The starting design is a 67-residue helical minibinder that rests against an ester cyclase from Chloroflexota, mainly through its first helix, its third helix and the loop leading into the third.

Starting binder: FDYIQFFIDVKDDVKSGKADAEELEEVIKETEEMVKNSPDPYDDDLLVALELFQQILVILKEHEANQ

Target: MGEDDVTLEENKSVVRRYYEEVHGGAIDVLEQFVDSDCMLHGWGSERRVTLAEARQELIGQRTGFPDWKIEVHKLVAEGDIVASDLTITGTHLGHFRQHAPTGKQVRFSGTFMDRVVNGKIVEMWHRPDFLRMLMQIGAVPEDIMGW

Structure prediction before any mutation:
């Protein structure tokens, strides 16, 4: 088939394996999936992140949630962008950010876009539903949006 | 700093009429600057607070449009 179709499937594979394997605990192979100079788009900002910063975030996630797991449901790709629909699960058994362990289970979704160049993620637009996660561990009241 | 409590305090001011949409927009701008300047690109509580401010602004504008 055409080279564009093969590249799209290769990019989907990189992104799926990143979320399933690296976020599933294979942090030692992070640099096989993420470029050393990656741009992260947050909620209203963009900034460069180093591999060291990304590694520390992954370690922090697994410290707080030793069973942290991402299930990728759907991927679509166009050009060098892969968009993913995914679910994150874990049990809050360790310290995560400013939050002492609660023992609570979490299950929350995310819509992520990633730009893939030469088999590595070079730019990330990550939109996890952290509000749902914080509600599930009791850090945010369930009725926070009550008007 | 407790960003979630900060949000709760601002929401209460909006609900009581002590703050309006323009003042909430200013809080959002200030919060966006805090996100931009944060030394931690993964400051989840700050990012959640920003999302919550944006959501109550939508609710407030819909309420004002229906008056």
């Amino acid at each position: 088939m055409g080279e564009d179709d093969v590249t799209l499937e290769e990019n989907k594979s990189v992104v799926r394996r990143y979320y399933e394997e690296v976020h599933g605990g294979a942090i030692d192979v992070l640099e096989q999936f993420v470029d050393s100079d990656c741009m992260l788009h947050g909620w209203g900002s963009e900034r460069r992140v180093t591999l060291a910063e990304a590694r520390q975030e992954l370690i922090g996630q697994r410290t707080g949630f030793p069973d942290w797991k991402i299930e990728v449901h759907k991927l679509v790709a166009e050009g060098d962008i892969v968009a993913s629909d995914l679910t994150i699960t874990g049990t809050h058994l360790g310290h995560f950010r400013q939050h002492a362990p609660t023992g609570k289970q979490v299950r929350f979704s995310g819509t992520f876009m990633d730009r893939v160049v030469n088999g590595k993620i070079v730019e990330m637009w990550h939109r996890p539903d952290f509000l749902r996660m914080l509600m599930q561990i009791g850090a945010v009241p369930e009725d926070i949006m009550g008007w | 700093f407790d960003y979630i409590q900060f949000f709760i305090d601002v929401k209460d001011d909006v609900k009581s009429g002590k703050a309006d949409a323009e003042e909430l927009e200013e809080v959002i701008k200030e919060t966006e600057e805090m996100v931009k300047n944060s030394p931690d690109p993964y400051d989840d509580d700050l990012l959640v607070a920003l999302e919550l401010f944006q959501q109550i602004l939508v609710i407030l504008k819909e309420h004002e449009a229906n008056q």

Helix 1 of the binder lies along a target loop carrying V140, I144 and W147. The binder's own loop sets P41 and Y42 against the target and pairs D40 with target R97. Helix 3 begins beside target R97, Q98 and H99, crosses the hydrophobic F130, L131 and L134, and reaches M145 and W147.

All structures and changes in binding here are computed predictions, not laboratory measurements. Each round mutates the best design so far, called the parent, and is compared with it.

What does P39Q do in the binder's loop?

It ranks about level with the parent and is not kept. Proline and glutamine both only graze target R47, so trading a rigid ring for a flexible polar chain seems to matter little here.

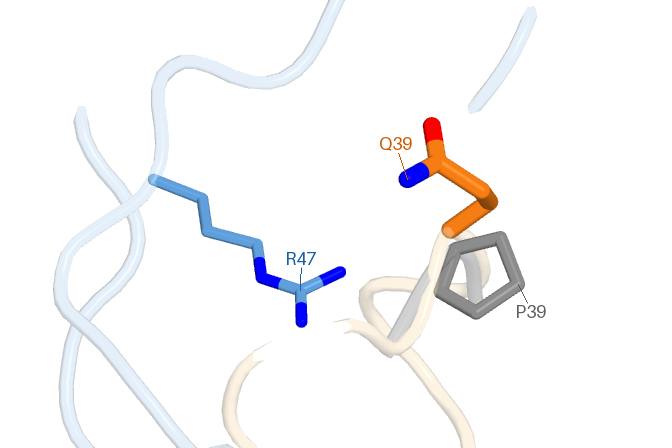
P39Q beside target R47, with the old side chain in gray, the new one in orange and the target in blue. Only one of the repeated predictions is pictured each time, with dashes for its possible hydrogen bonds; the text follows the consensus of the predictions, so the two can differ.

How does D44P fare at the start of helix 3?

It brings a large predicted gain and becomes the parent. The aspartate forms a salt bridge with target R97 and touches F130, but lies near the like-charged E57. Proline nestles against target F96, R97, F130, M133 and L134, and binder L47 now reaches F130 too. Hydrophobic packing and relief from repulsion probably outweigh the lost salt bridge, and proline generally sits comfortably in a helix's first turn.

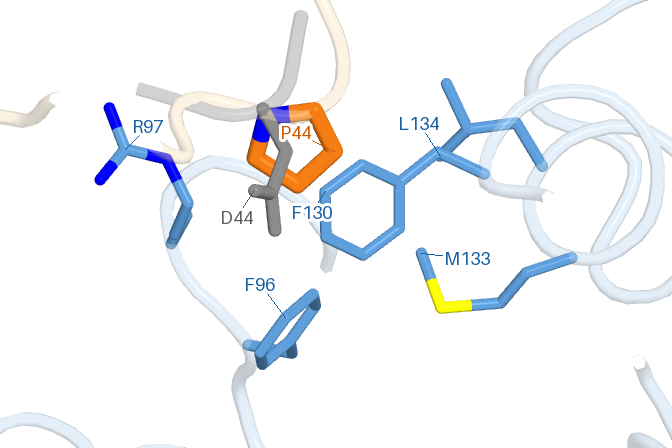
D44P among target F96, R97, F130, M133 and L134.

What happens with V14F on helix 1?

Predicted binding hardly changes, so the parent stays. Valine rests against target W147, whereas the larger phenylalanine only brushes it. Binder K11 picks up contact with that tryptophan and binder E51 with target W43, which may offset the looser fit.

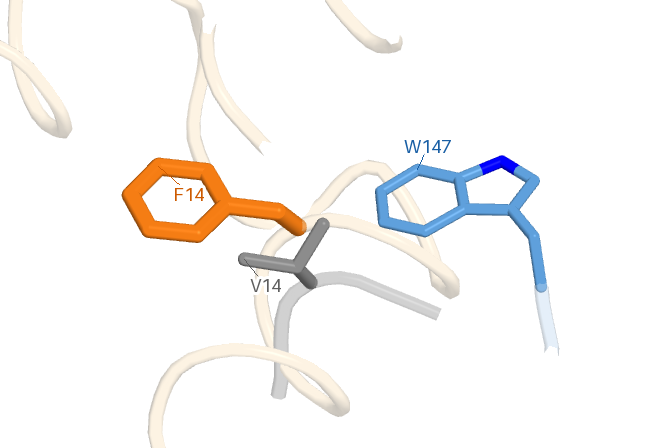
V14F next to target W147.

Does F53Y, on helix 3, change the ranking?

The variant ranks about the same and is set aside. Neither ring makes lasting contact with the target, so the added hydroxyl has no evident partner there.

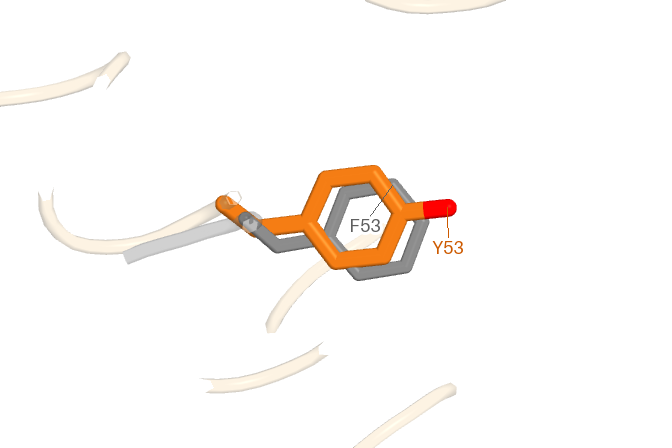
F53Y, with no target residue near enough to be drawn.

What about Q55I, further along that helix?

It is neutral by the score, and glutamine remains. In the parent, glutamine only skims target M145, while isoleucine settles against it. A nonpolar side chain suits methionine, but this contact apparently adds too little to register.

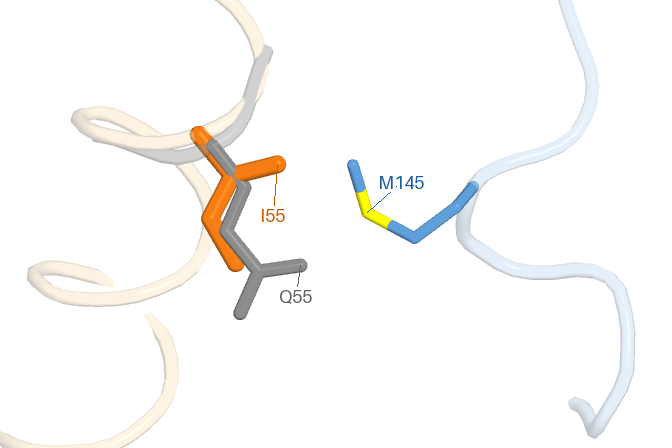
Q55I alongside target M145.

How does I8K/I56L, spanning helices 1 and 3, compare?

The pair makes a better predicted binder, and both mutations are carried forward. Lysine keeps the isoleucine's contact with target I144 and adds P141, plausibly using the hydrocarbon part of its long chain. At binder position 56, leucine touches target M145 and W147 just as isoleucine does, though perhaps with a different fit. Since the mutations arrive together, neither can be given the credit.

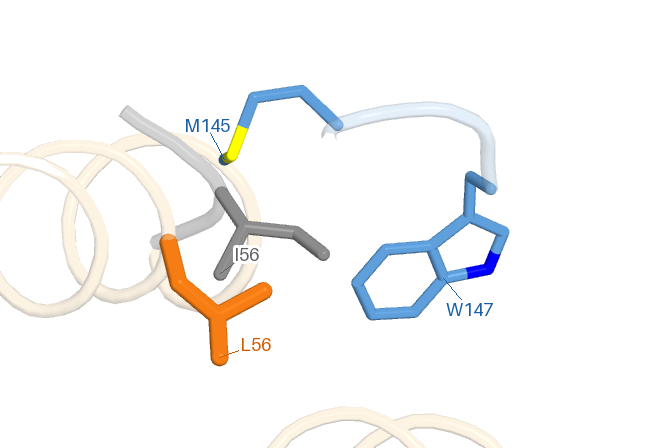
I56L with target M145 and W147.

What comes of lengthening an acidic side chain on helix 3 with D45E?

There is no clear predicted gain or loss, so the parent is retained. Both acids form hydrogen bonds with target Q98 and H99, while the packing shifts from H99 to L134. This polar site appears to accept either length.

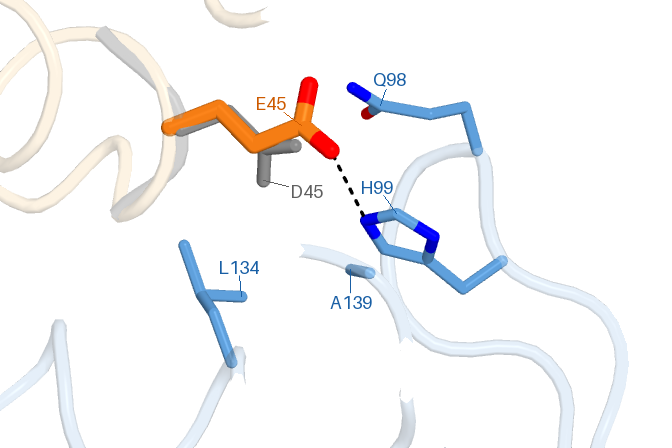
D45E near target Q98, H99, L134 and A139.

What is the effect of L52V in the middle of helix 3?

It is predicted to destabilize the complex and is dropped. Leucine spans target L131, I144 and M145, linking a target helix to the neighboring loop. The shorter valine no longer reaches L131, and the contacts of binder helix 1 rearrange, with K8 leaving target I144. The position probably needs leucine's nonpolar reach.

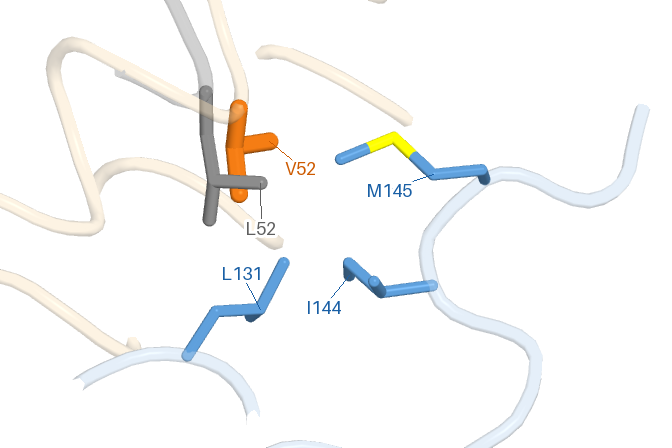
L52V facing target L131, I144 and M145.

Where does L47N, earlier in helix 3, rank?

It ranks lower, so leucine stays. Both side chains lie against target W43 and F130, and the contacts alone do not explain the loss. A likely reason is that a polar amide is a poorer partner for two aromatic rings and is costly to withdraw from water.

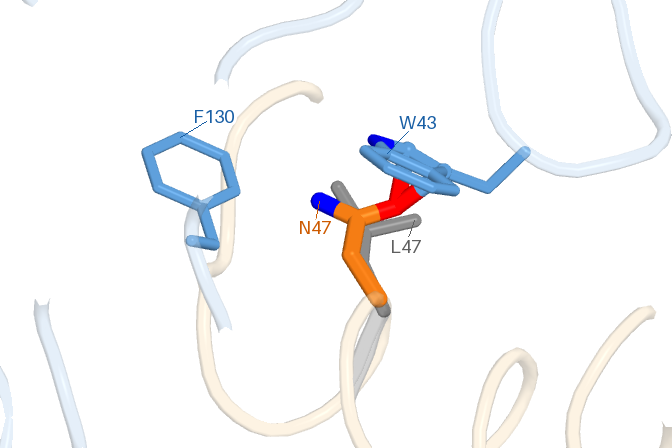
L47N beside target W43 and F130.

What follows when D43W puts a large ring in the binder's loop?

The result is comparable to the parent and is not adopted. Aspartate makes only glancing contact with target R97, while tryptophan leans on it and forms a hydrogen bond with Q98. Binder P44 meanwhile loses its own contact with R97, so the ring may partly replace existing packing.

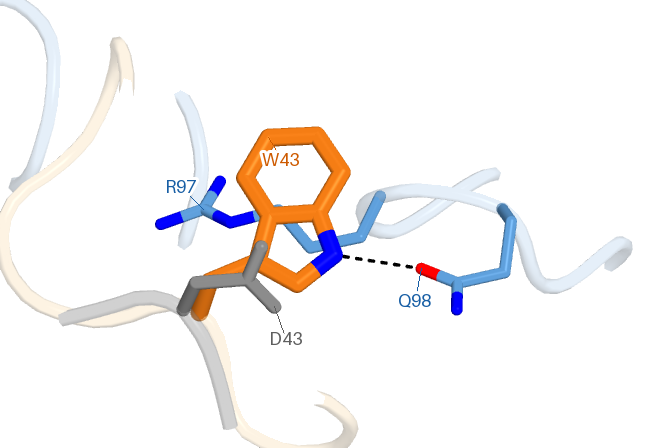
D43W with target R97 and Q98.

How does the design respond to L56V on helix 3?

Predicted binding holds steady, and the parent keeps its leucine. Valine still meets target M145 and W147. Shortening the side chain seems easier to tolerate here than at binder position 52, perhaps because no partner slips out of reach.

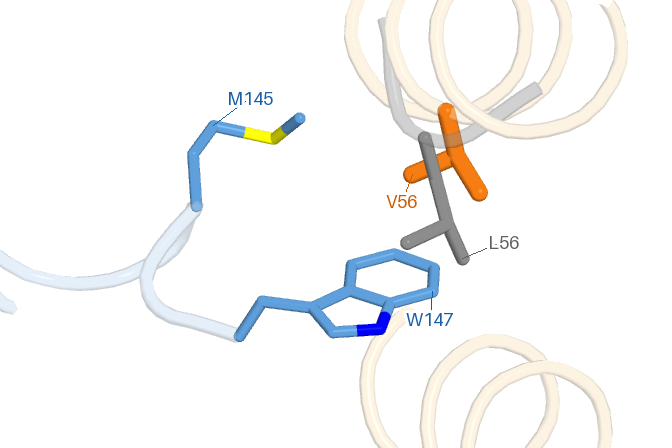
L56V against target M145 and W147.

What does V35P/P44S do in helices 2 and 3?

It yields a poorer predicted binder, and neither mutation is kept. Binder position 35 loses its hold on target W43, and proline may also distort helix 2. Serine at binder position 44 forms a hydrogen bond with target R97 and still touches F130, but gives up F96, M133 and L134. Either change, or both, could account for the loss.

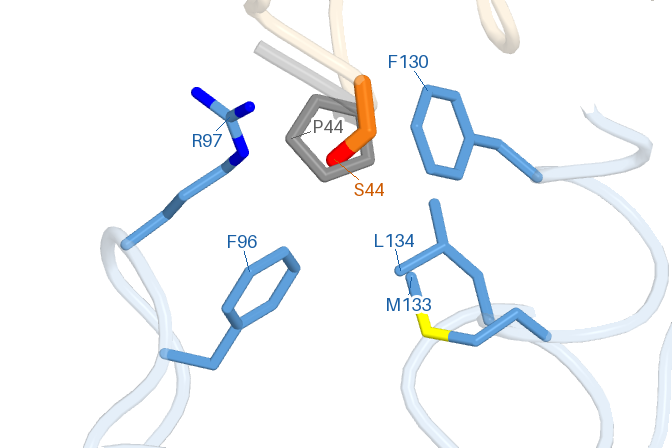
P44S amid target F96, R97, F130, M133 and L134.

How does L52E/Q54H fare on helix 3?

It ranks far lower and is discarded. In the parent, L52 sits among target L131, I144 and M145, while Q54 scarcely reaches target W43. The variant cannot be placed reliably on the target, so its contacts are unknown. A charge in the hydrophobic patch is the likelier cause, given the sensitivity to L52V, though the histidine is not tested alone.

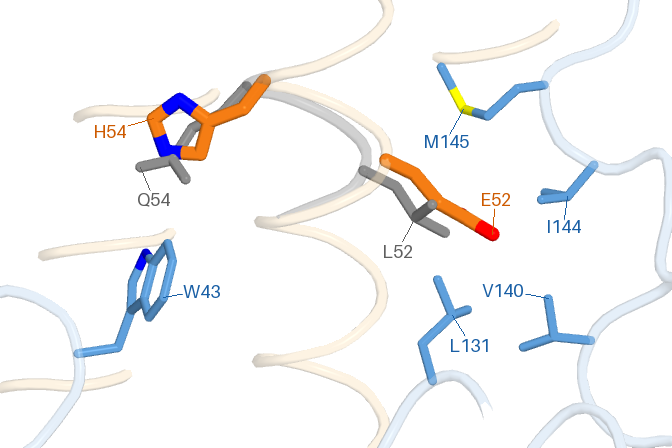
L52E/Q54H laid onto the parent's pose, with target W43, L131, V140, I144 and M145.

What about the single mutation L56E?

It causes a large predicted loss, and the parent stands. Leucine lies against target M145 and W147, but with glutamate the model finds no dependable binding arrangement. Isoleucine, leucine and valine all maintain those contacts, which suggests that the site accepts several nonpolar shapes but not a carboxylate.

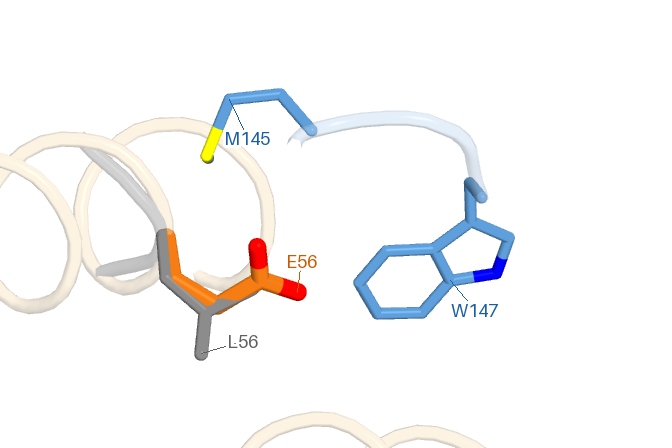
L56E superimposed on the parent's pose, beside target M145 and W147.

What happens when V48L adds a carbon on helix 3?

The variant is far inferior by the score, so valine remains. Valine fits against target F130, L131 and L134, whereas leucine loses F130. Binder L47 also parts from F130, and binder L52 from L131. The longer side chain probably overfills a snug space and pushes its neighbors off the target.

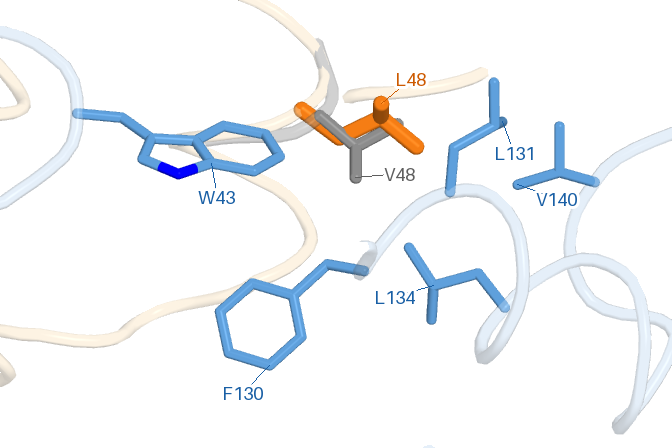
V48L among target W43, F130, L131, L134 and V140.

Does F7Y/D43H, in helix 1 and the loop, shift predicted binding?

It makes no appreciable difference and is not carried forward. Tyrosine keeps the phenylalanine's contact with target I144 but loses M145, while histidine rests more fully on target R97 than aspartate does. The two effects may each be small, or they may cancel.

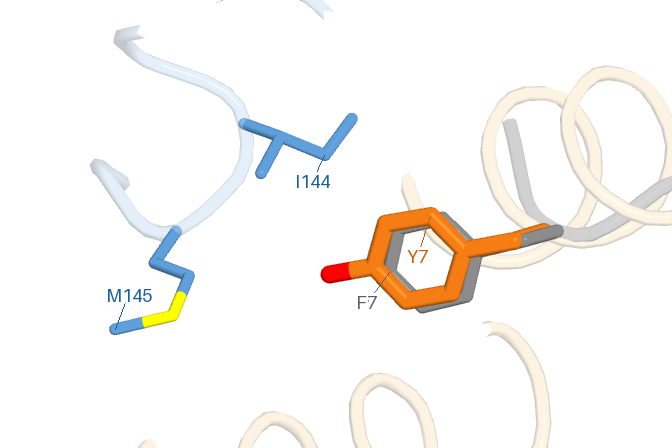
F7Y next to target I144 and M145.

How does V48L/I59V, on helix 3, compare with the parent?

It is a much poorer predicted binder, and the parent is unchanged. Leucine at binder position 48 again loses target F130, and binder L52 again leaves target L131. Valine at position 59 preserves the isoleucine's contact with target W147. Because V48L alone also ranks far lower, it is probably enough to explain this result.

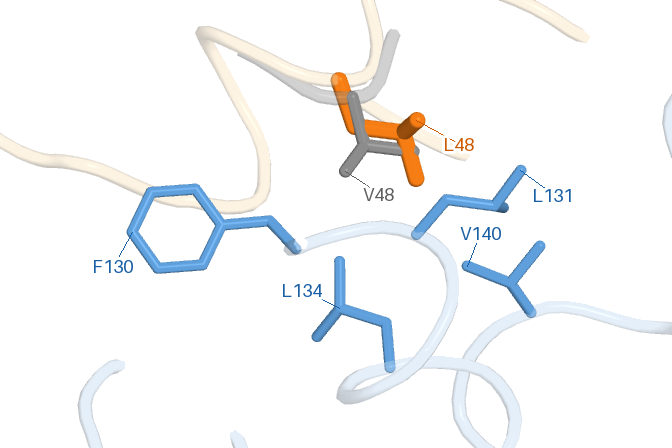
V48L in the double mutant, with target F130, L131, L134 and V140.

What does P41L do in the binder's loop?

It is predicted to stabilize the complex and becomes the parent. Proline touches target L40, whereas leucine reaches V49 and E53. Binder D40 gains a backbone hydrogen bond with target R47 and no longer sits close to the like-charged E57, and binder E51 gains a hydrogen bond with target W43. Removing the proline's constraint may let the loop settle more favorably, adding to the leucine's own packing.

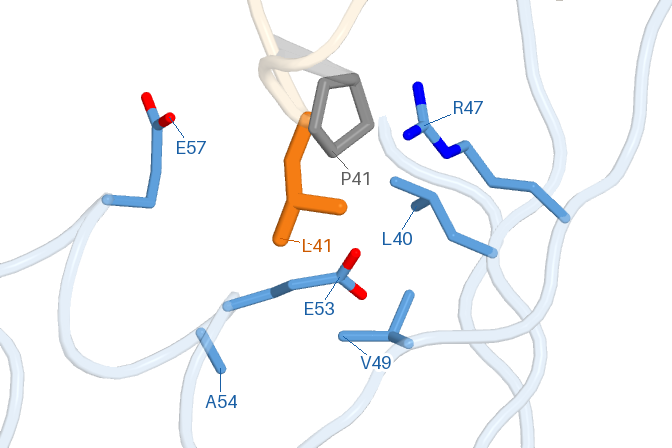
P41L near target L40, R47, V49, E53, A54 and E57.

Which design is best overall?

The variant carrying I8K/P41L/D44P/I56L ranks far higher than the start, and its interface is predicted with confidence.

Its sequence is: FDYIQFFKDVKDDVKSGKADAEELEEVIKETEEMVKNSPDLYDPDLLVALELFQQLLVILKEHEANQ

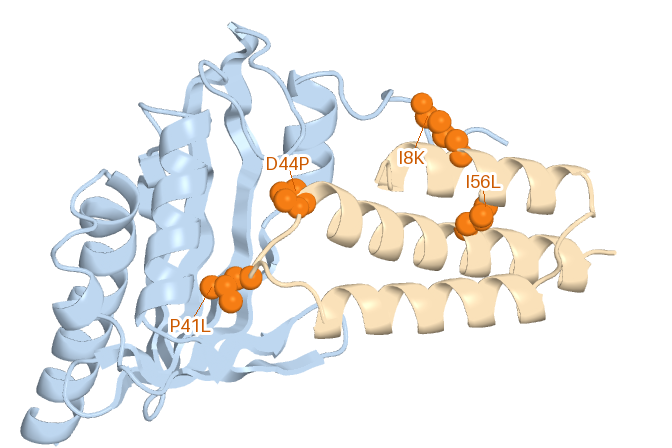
The whole final complex, with the target in pale blue, the binder in pale orange and the side chains that differ from the start as orange spheres.

What does this target want from a binder?

The predictions favor a closely fitted nonpolar face on helix 3. Proline at binder position 44 covers the patch around target F96, F130 and M133, and leucine at 47 meets target W43 and F130. Position 48 favors a compact valine against target F130, L131 and L134, while 52 favors a leucine long enough to bridge L131 to I144 and M145. Position 56 wants an aliphatic side chain against target M145 and W147, with some freedom in size.

Around this core, the best design has leucine at binder position 41, Y42 hydrogen bonded to target H126, and acids at 40, 43 and 45 facing target R97, Q98 and H99. On helix 1, F7 and K8 lie against target I144, and K11 bonds to the backbone of that target loop.

The predictions argue against lengthening V48, shortening L52, making L47 polar or putting an acid at position 56, and probably at 52 as well. Larger rings at binder positions 14 and 43 bring no predicted benefit, so matching size and polarity in the core appears to count for more than adding bulk around it.